Tuning a minibinder against an archaeal RNA-processing protein

The starting design is a 72-residue minibinder that lays two helices and their connecting loop against an RNA-processing protein from Archaea, or possibly one domain of it.

Target: MKYLKIPKERIGALIGKEGEIKQEIEKRTGVKLTIDSREGEVTIADENAKDPVIGLKLADIVKAIGRGFSPEKAFQLFSDDYYFALFDIRDYVGKSPTHVRRIKARVIGKDGKTRRIIEELAGVDLSIYGDTVGIIGPAENLEVAKVAVDMLLNGAEHSSVYRFLEKKRREMKLAGLGFDL

Starting binder: MSEHEELVFKVIIRIILGLFEEDDELFDEEILQEVYDFWDEAEKKRYTPEELKAEAKKFLAEMLAKMERRRQ

Structure prediction before any mutation:
């Protein structure tokens, strides 16, 4: 049995309209979710699950939804090829709300443009929610995106971050073509 | 996101990749701001796909010429 807490505001996304997201999770996994919407508490009944690691995957899926990912994006974590990483912005700039807000804006960019470019160049999904930056993607893509986010949170220029991402994107394409060599 | 906005985004990515291919060290915050300004304008104007492609080629050529001048 696993116990999680997520922001109350995100419980609706986890349940879905008429319970459809919760039902889909339960149908796909055979694992019951118990959700206390008042406290934001989620219980994952995985003790008798057929797949011994399903509870860990569901914990990550619930965390991802709690940190602002849509269920569709969080469901990528059902695949063994996809991973979730979470950054706390306060680890970089301290607890000052002004500093957190300024650095958060660097990752999002005007009208979300920075976030979209990073997602495209790195091949990941990003979520900036509250004081966190979340990343979902394949292992190699995730590791590259983690470096890019770390660069931004440390104040690197956006042009430098995009240059890094394109270099890594090109390298990953070449490795895919000649991997056996 | 609308069909137009998705098309504009794809064009923006191609512009950025084109600029990197020429000389990634000359791709700086000034050039990036020009790209963002083009992006904002392209989302506002309702170009046909063919008009957008033509404007993007024109913009890329202008940016490459700017980068060449700075190289000298």
């Amino acid at each position: 049995m696993k116990y999680l807490k997520i922001p109350k505001e995100r419980i609706g996304a986890l349940i879905g309209k008429e319970g459809e997201i919760k039902q889909e999770i339960e149908k796909r996994t055979g694992v019951k979710l118990t959700i206390d919407s008042r406290e934001g508490e989620v219980t994952i009944a995985d003790e008798n699950a057929k797949d011994p690691v399903i509870g860990l995957k569901l914990a990550d899926i619930v965390k991802a939804i709690g940190r602002g990912f849509s269920p569709e994006k969080a469901f990528q974590l059902f695949s063994d090829d996809y991973y979730f990483a979470l950054f706390d912005i306060r680890d970089y700039v301290g607890k000052s709300p002004t500093h957190v807000r300024r650095i958060k804006a660097r990752v999002i960019g005007k009208d979300g443009k920075t976030r979209r470019i990073i997602e495209e160049l790195a091949g990941v999904d990003l979520s900036i929610y509250g004081d966190t930056v979340g990343i979902i993607g394949p292992a190699e893509n995730l590791e590259v995106a983690k470096v890019a986010v770390d660069m931004l949170l440390n104040g690197a220029e956006h042009s430098s971050v995009y240059r890094f991402l394109e270099k890594k994107r090109r390298e990953m394409k070449l490795a895919g073509l000649g991997f056996d060599l | 996101m609308s069909e137009h906005e998705e098309l504009v985004f794809k064009v923006i990515i191609r512009i950025i990749l084109g600029l990197f291919e020429e000389d990634d060290e000359l791709f700086d915050e000034e050039i990036l701001q020009e790209v963002y300004d083009f992006w904002d304008e392209a989302e506002k104007k309702r170009y046909t796909p063919e008009e957008l492609k033509a404007e993007a080629k024109k913009f890329l050529a202008e940016m490459l010429a700017k980068m060449e001048r700075r190289r000298q």

All structures and binding outcomes here are computational predictions, and none has been measured. Residues numbered up to 72 below are the binder's, and those above 100 are the target's.

On the first helix, F9 and I13 lie against the target's E120, with F9 also reaching R116, while F20 rests on Y162, R163 and E166. In the loop, F27 covers S159 and Y162. On the second helix, E29 hydrogen bonds to H158 and S159, W39 leans on K113 and I117, and D40 forms salt bridges with K110 and K113.

The first mutant, D24P/E30D, is predicted to bind better than the starting design. In the loop, P24 keeps the aspartate's contact and backbone hydrogen bond with R163, and position 30 stays clear of the target before and after. Proline may stiffen the loop, but the contacts don't explain the gain. Both changes carry forward as the current lead.

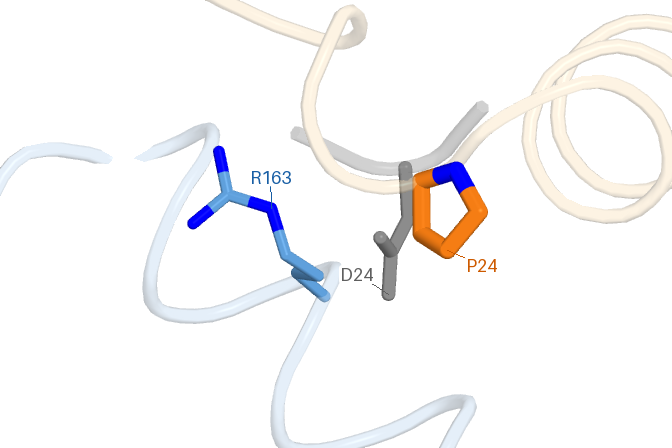
D24P beside target R163, with the old side chain in gray, the new one in orange and the target's residues in blue. Dashes in these pictures mark polar contacts in a single prediction; the text goes by what most predictions agree on, which may be fewer bonds.

F9M/F20Y is computed to be strongly unfavorable. M9 touches R116 and E120 as the phenylalanine did, but Y20 leaves Y162 and E166 for S159 and S160, keeping only R163. P24 also loses its hold on R163. The added hydroxyl may fit poorly where the plain ring sat, though the methionine could contribute too.

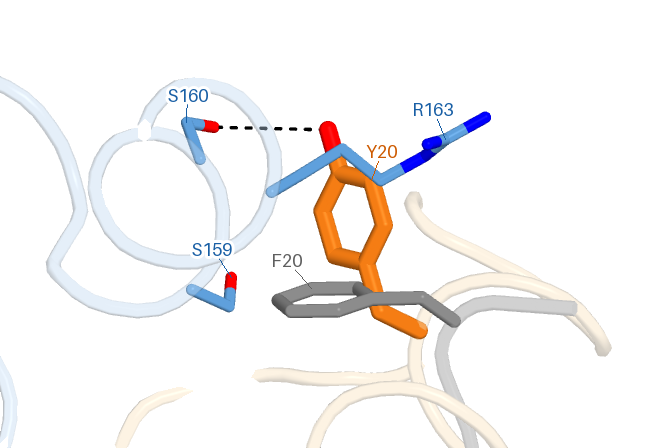
F20Y near target S159, S160 and R163, with the old binder laid onto the new pose.

F20I/W39Y outperforms the current lead in silico. I20 keeps the contacts with Y162, R163 and E166, while Y39 stays on K113 and gives up I117. F9 and I13 now reach I117, and I13 also meets L121, although P24 slips from R163. The smaller side chains may let the first helix settle onto this hydrophobic patch, but neither change can be credited alone. Both join the current lead.

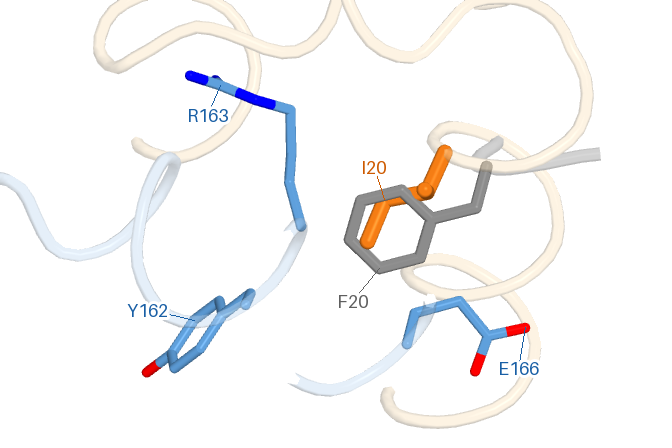
F20I with target Y162, R163 and E166.

F27H/E29L is predicted to bind much worse. F27 had been lying across S159, Y162 and R163, and E29 hydrogen bonding to the backbone of H158 and S159 and to the serine's side chain. Neither replacement keeps a lasting contact. Leucine's side chain cannot make those bonds, and histidine is smaller and more polar than phenylalanine, so either could be costly.

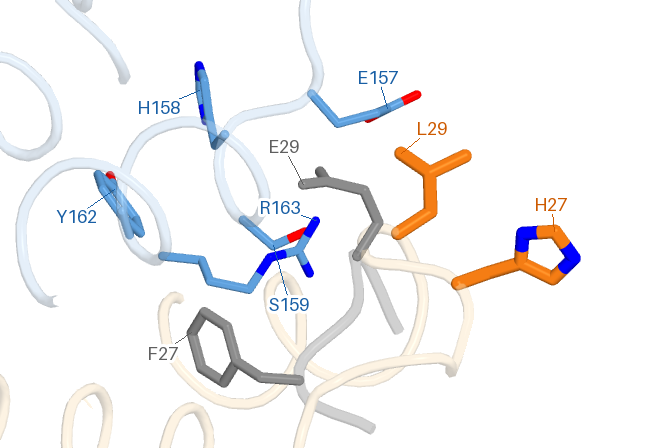
F27H and E29L with target E157, H158, S159, Y162 and R163.

In silico, F9R/P24Q underperforms by a wide margin. R9 stays against R116 and forms a salt bridge with E120, but loses the phenylalanine's contact with I117. Q24 only grazes R163, as the proline did. Placing a positive charge beside R116 may cancel the benefit of the bridge, and the loop may also miss its proline.

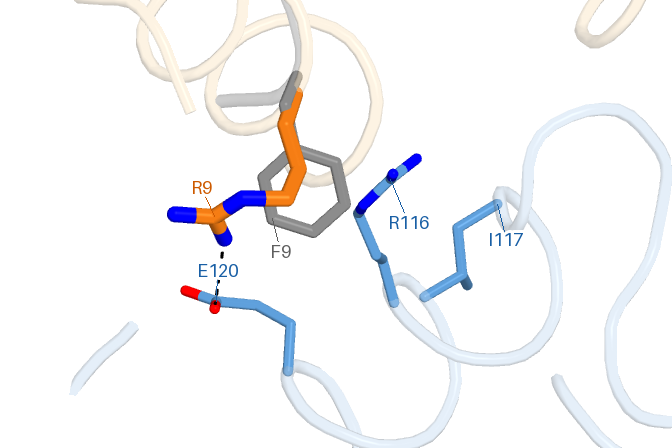
F9R with target R116, I117 and E120.

F9H/E34P is predicted to bind about as well as the current lead, which stays in place. H9 keeps R116 but loses I117 and E120, and the binder's K10 pairs with E120 instead. Position 34 is off the interface with either residue. Apparently position 9 can give up its contact with I117, at least when a neighbor picks up E120.

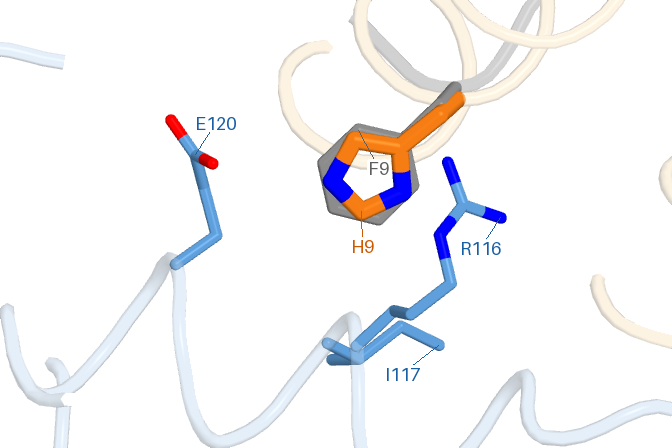
F9H with target R116, I117 and E120.

I20F/L32I is computed to be highly unfavorable. The restored F20 touches the same residues as I20, but I32 holds only Y162, where leucine also reached H158 and S159. I13 loses L121, I16 loses Y162 and F27 loses R163, while Y36 finds new contacts. The bulkier ring may push its neighbors away, and isoleucine's branching near the backbone may suit position 32 poorly.

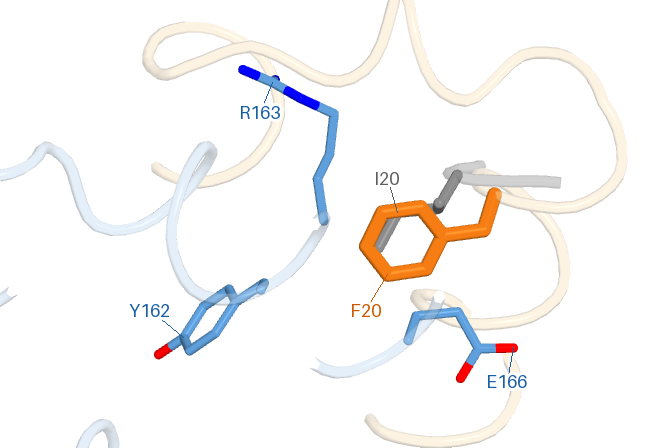
I20F with target Y162, R163 and E166.

With P24R/E29D, predicted binding is essentially unchanged, and the current lead stands. R24 hydrogen bonds to the backbone of R163 and forms a salt bridge with E166, but also comes near the positive R170, which may offset the gain. The shorter D29 still bonds to S159, though no longer to the backbone of H158.

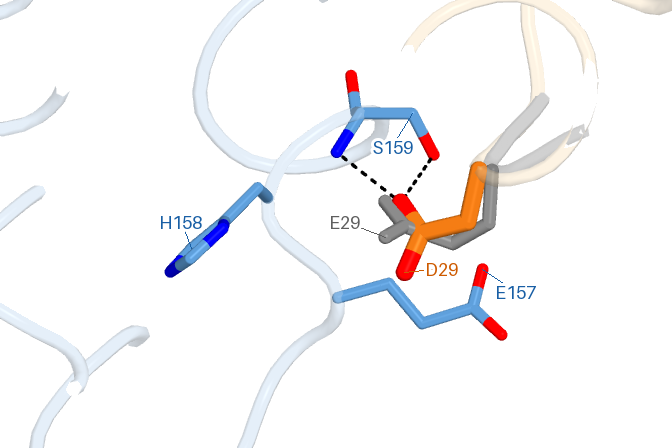
E29D with target E157, H158 and S159.

I20V/F27Y underperforms badly in silico. V20 keeps R163 and E166 but no longer reaches Y162. Y27 retains S159 and its backbone hydrogen bond to R163, yet its ring leaves both Y162 and R163. Chemically modest as they are, both changes uncover Y162, which suggests that close nonpolar contact with this tyrosine matters.

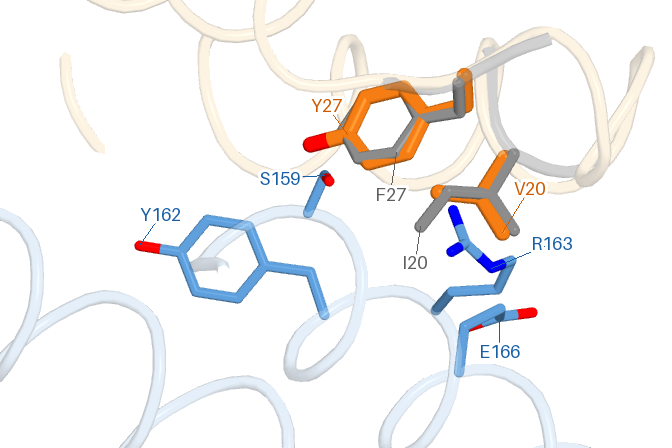
I20V and F27Y with target S159, Y162, R163 and E166.

F27E/Y36V is predicted to bind far worse. No reliable placement on the target emerges, so the new contacts cannot be read. The mutant puts a charge where F27 covered Y162 and removes the Y36 hydroxyl that bonded to H158 and Y162, and either loss could be responsible.

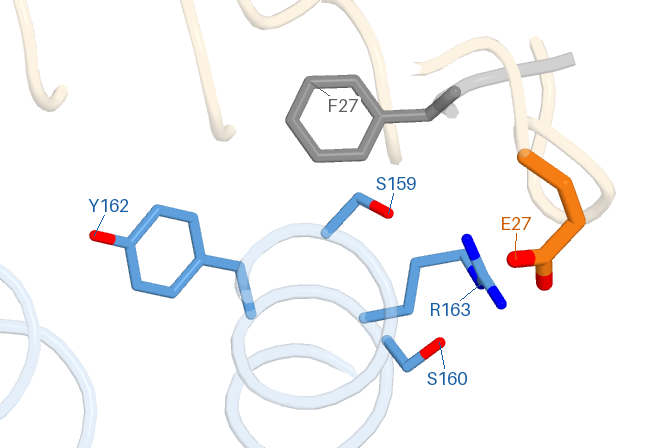
F27E near target S159, S160, Y162 and R163, with the mutant laid onto the current lead's pose.

The pair I20H/E29Q is computed to be very unfavorable. H20 keeps the isoleucine's partners and adds a hydrogen bond to the backbone of R163. Q29 removes the negative charge next to E157 and still bonds to the backbone of H158 and S159, but loses the serine's side chain. I13, I16 and F27 shed the same contacts as in the I20F mutant, hinting that a ring at position 20 disturbs the surrounding fit.

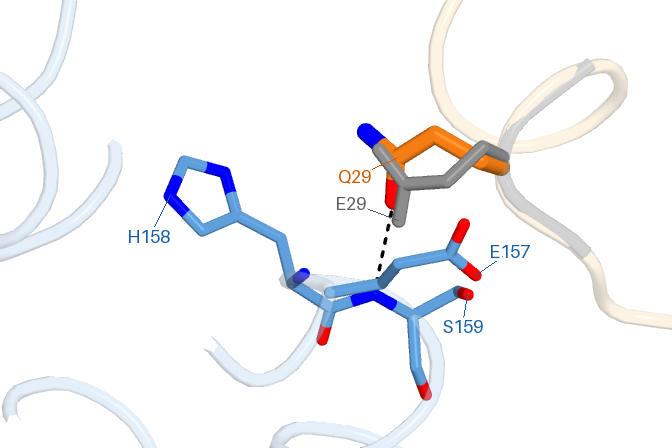
E29Q with target E157, H158 and S159.

F27Y/D40P falls far below the current lead in silico. The binder shifts on the target, Y27 loses its footing, and the salt bridges from position 40 to K110 and K113 disappear. Proline removes the charge and may also distort the second helix, though the tyrosine could be just as disruptive.

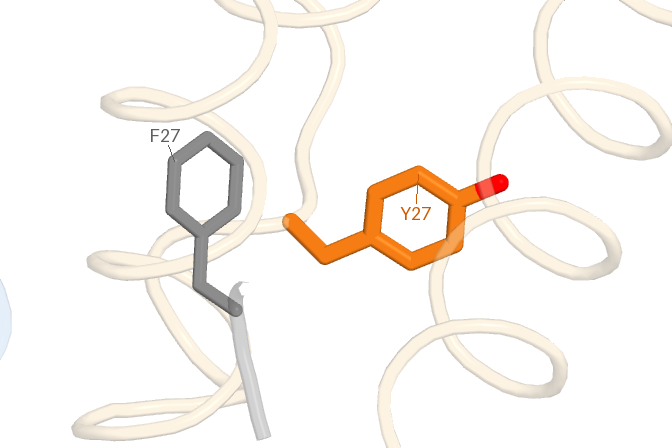
F27Y with the old binder laid onto the new pose, where no target residue is near enough to be drawn.

I16L/E29D is computed to be roughly neutral and is not carried forward. L16 keeps I117 but lets go of Y162, as does F27, while D29 again bonds to S159. Some loss of contact with Y162 therefore seems tolerable, here with I20 and L32 still in place.

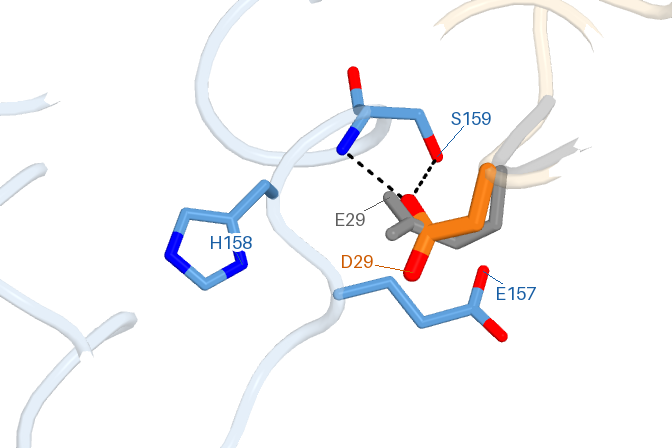
E29D alongside target E157, H158 and S159.

D28E/D40E performs on a par with the current lead in silico, so the lead is kept. Position 28 only brushes S159 and R163 with either acid. E40 keeps the salt bridge to K110 and drops the one to K113, suggesting some latitude in how an acid meets these flexible lysines.

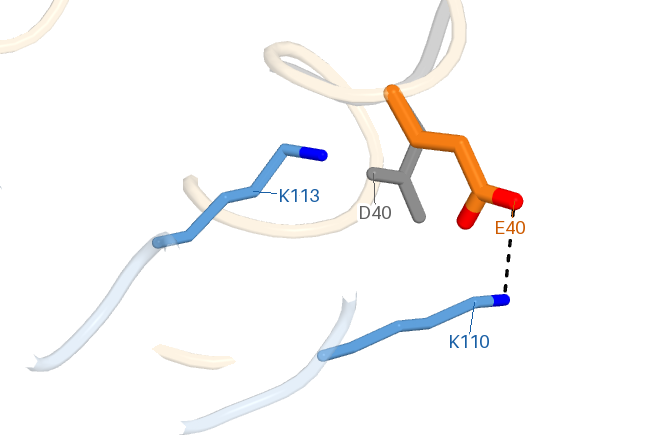
D40E with target K110 and K113.

For I20K/F27L, predicted binding is much worse, and the binder's position is too uncertain to assign contacts. Lysine brings a positive charge to a position that sat against R163, and leucine removes the flat ring that spanned S159, Y162 and R163. Altering both may undo the nonpolar cluster on this helix of the target.

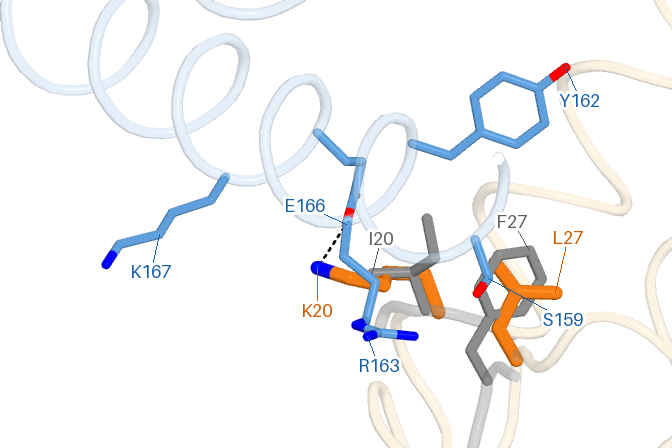
I20K and F27L with target S159, Y162, R163, E166 and K167.

E21R/Y39N underperforms heavily in silico. E21 only skimmed R170, whereas R21 forms a salt bridge with E166 and sits close to the positive R169 and R170. N39 still touches K113, but offers less surface than tyrosine. I13 loses L121 and I16 loses Y162. Charge repulsion and the missing ring are both plausible causes.

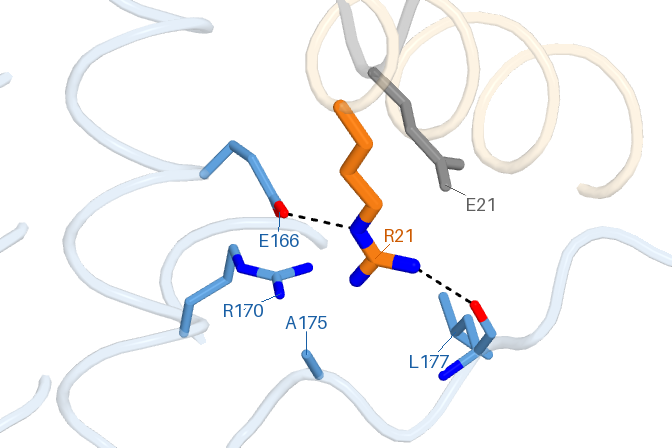
E21R with target E166, R170, A175 and L177.

L17M/F27Q is predicted to bind considerably worse. M17 rests on E166 just as leucine did, but Q27 leaves Y162 and R163 and makes only glancing contact with E157 and S159. Nearby, I20 loses E166 and E29 loses its bond to the S159 side chain. The lost phenylalanine looks the likelier cause, since every mutant that replaces it fares poorly, although never as a lone change.

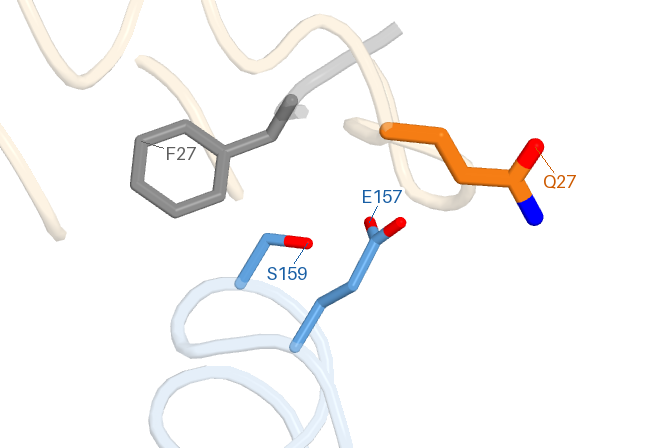
F27Q near target E157 and S159, with the old binder laid onto the new pose.

E29D/Y39G is computed to be unfavorable. D29 bonds to S159 as before, while G39 has no side chain to lay against K113. Y36 picks up K113 and I117, but I13, I16 and L32 each lose contact with part of the site. Because E29D was tolerated in other pairings, suspicion falls on the glycine, which also tends to destabilize helices.

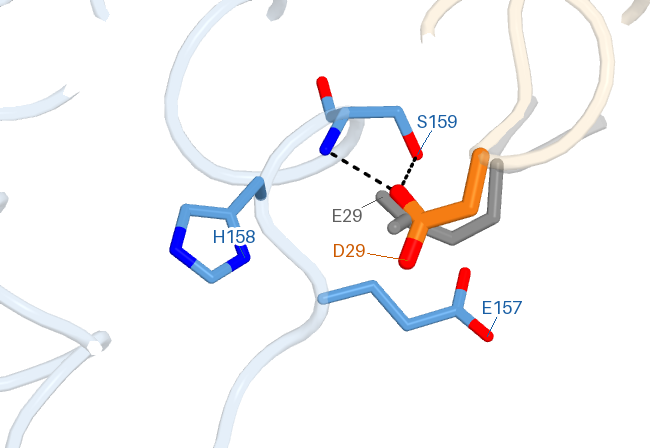
E29D next to target E157, H158 and S159.

The best design overall is D24P/E30D/F20I/W39Y, which is predicted to bind far better than the starting design and has a confidently modelled interface.

Final binder: MSEHEELVFKVIIRIILGLIEEDPELFDEDILQEVYDFYDEAEKKRYTPEELKAEAKKFLAEMLAKMERRRQ

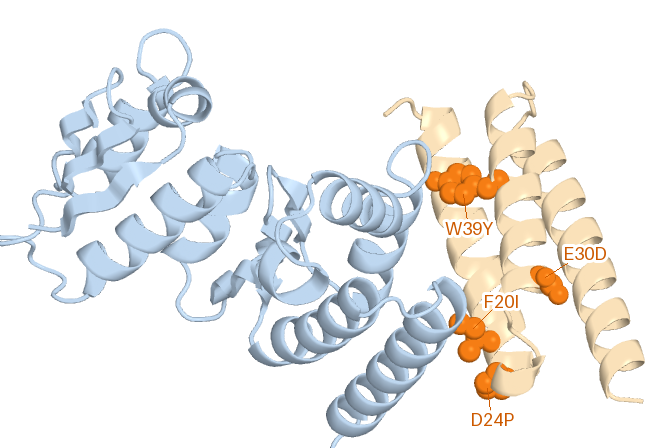
The whole final complex, with the target in pale blue, the binder in pale orange and the side chains that differ from the start as orange spheres.

Against this target, the predictions favor a close nonpolar fit around S159, Y162 and R163, supplied by isoleucine at binder position 20, phenylalanine at 27 and leucine at 32. Position 29 appears to need an acid, glutamate or aspartate, that hydrogen bonds to S159 despite the nearby E157. Y36 adds hydrogen bonds to H158 and Y162.

On the other side of the site, F9, I13 and I16 cover I117, with I13 extending to L121. Histidine at 9 and leucine at 16 are tolerated. The predictions favor an aromatic side chain at 39 against K113, tyrosine in the best design, and an acid at 40 facing K110.

They argue against replacing F27, putting a ring, a charge or a smaller side chain in place of I20, and dropping the acid at 29 or 40 or the ring at 39. New salt bridges from arginines bring no predicted gain where they also approach the target's own arginines. Since every mutant combines two changes, these preferences remain inferences about the individual positions.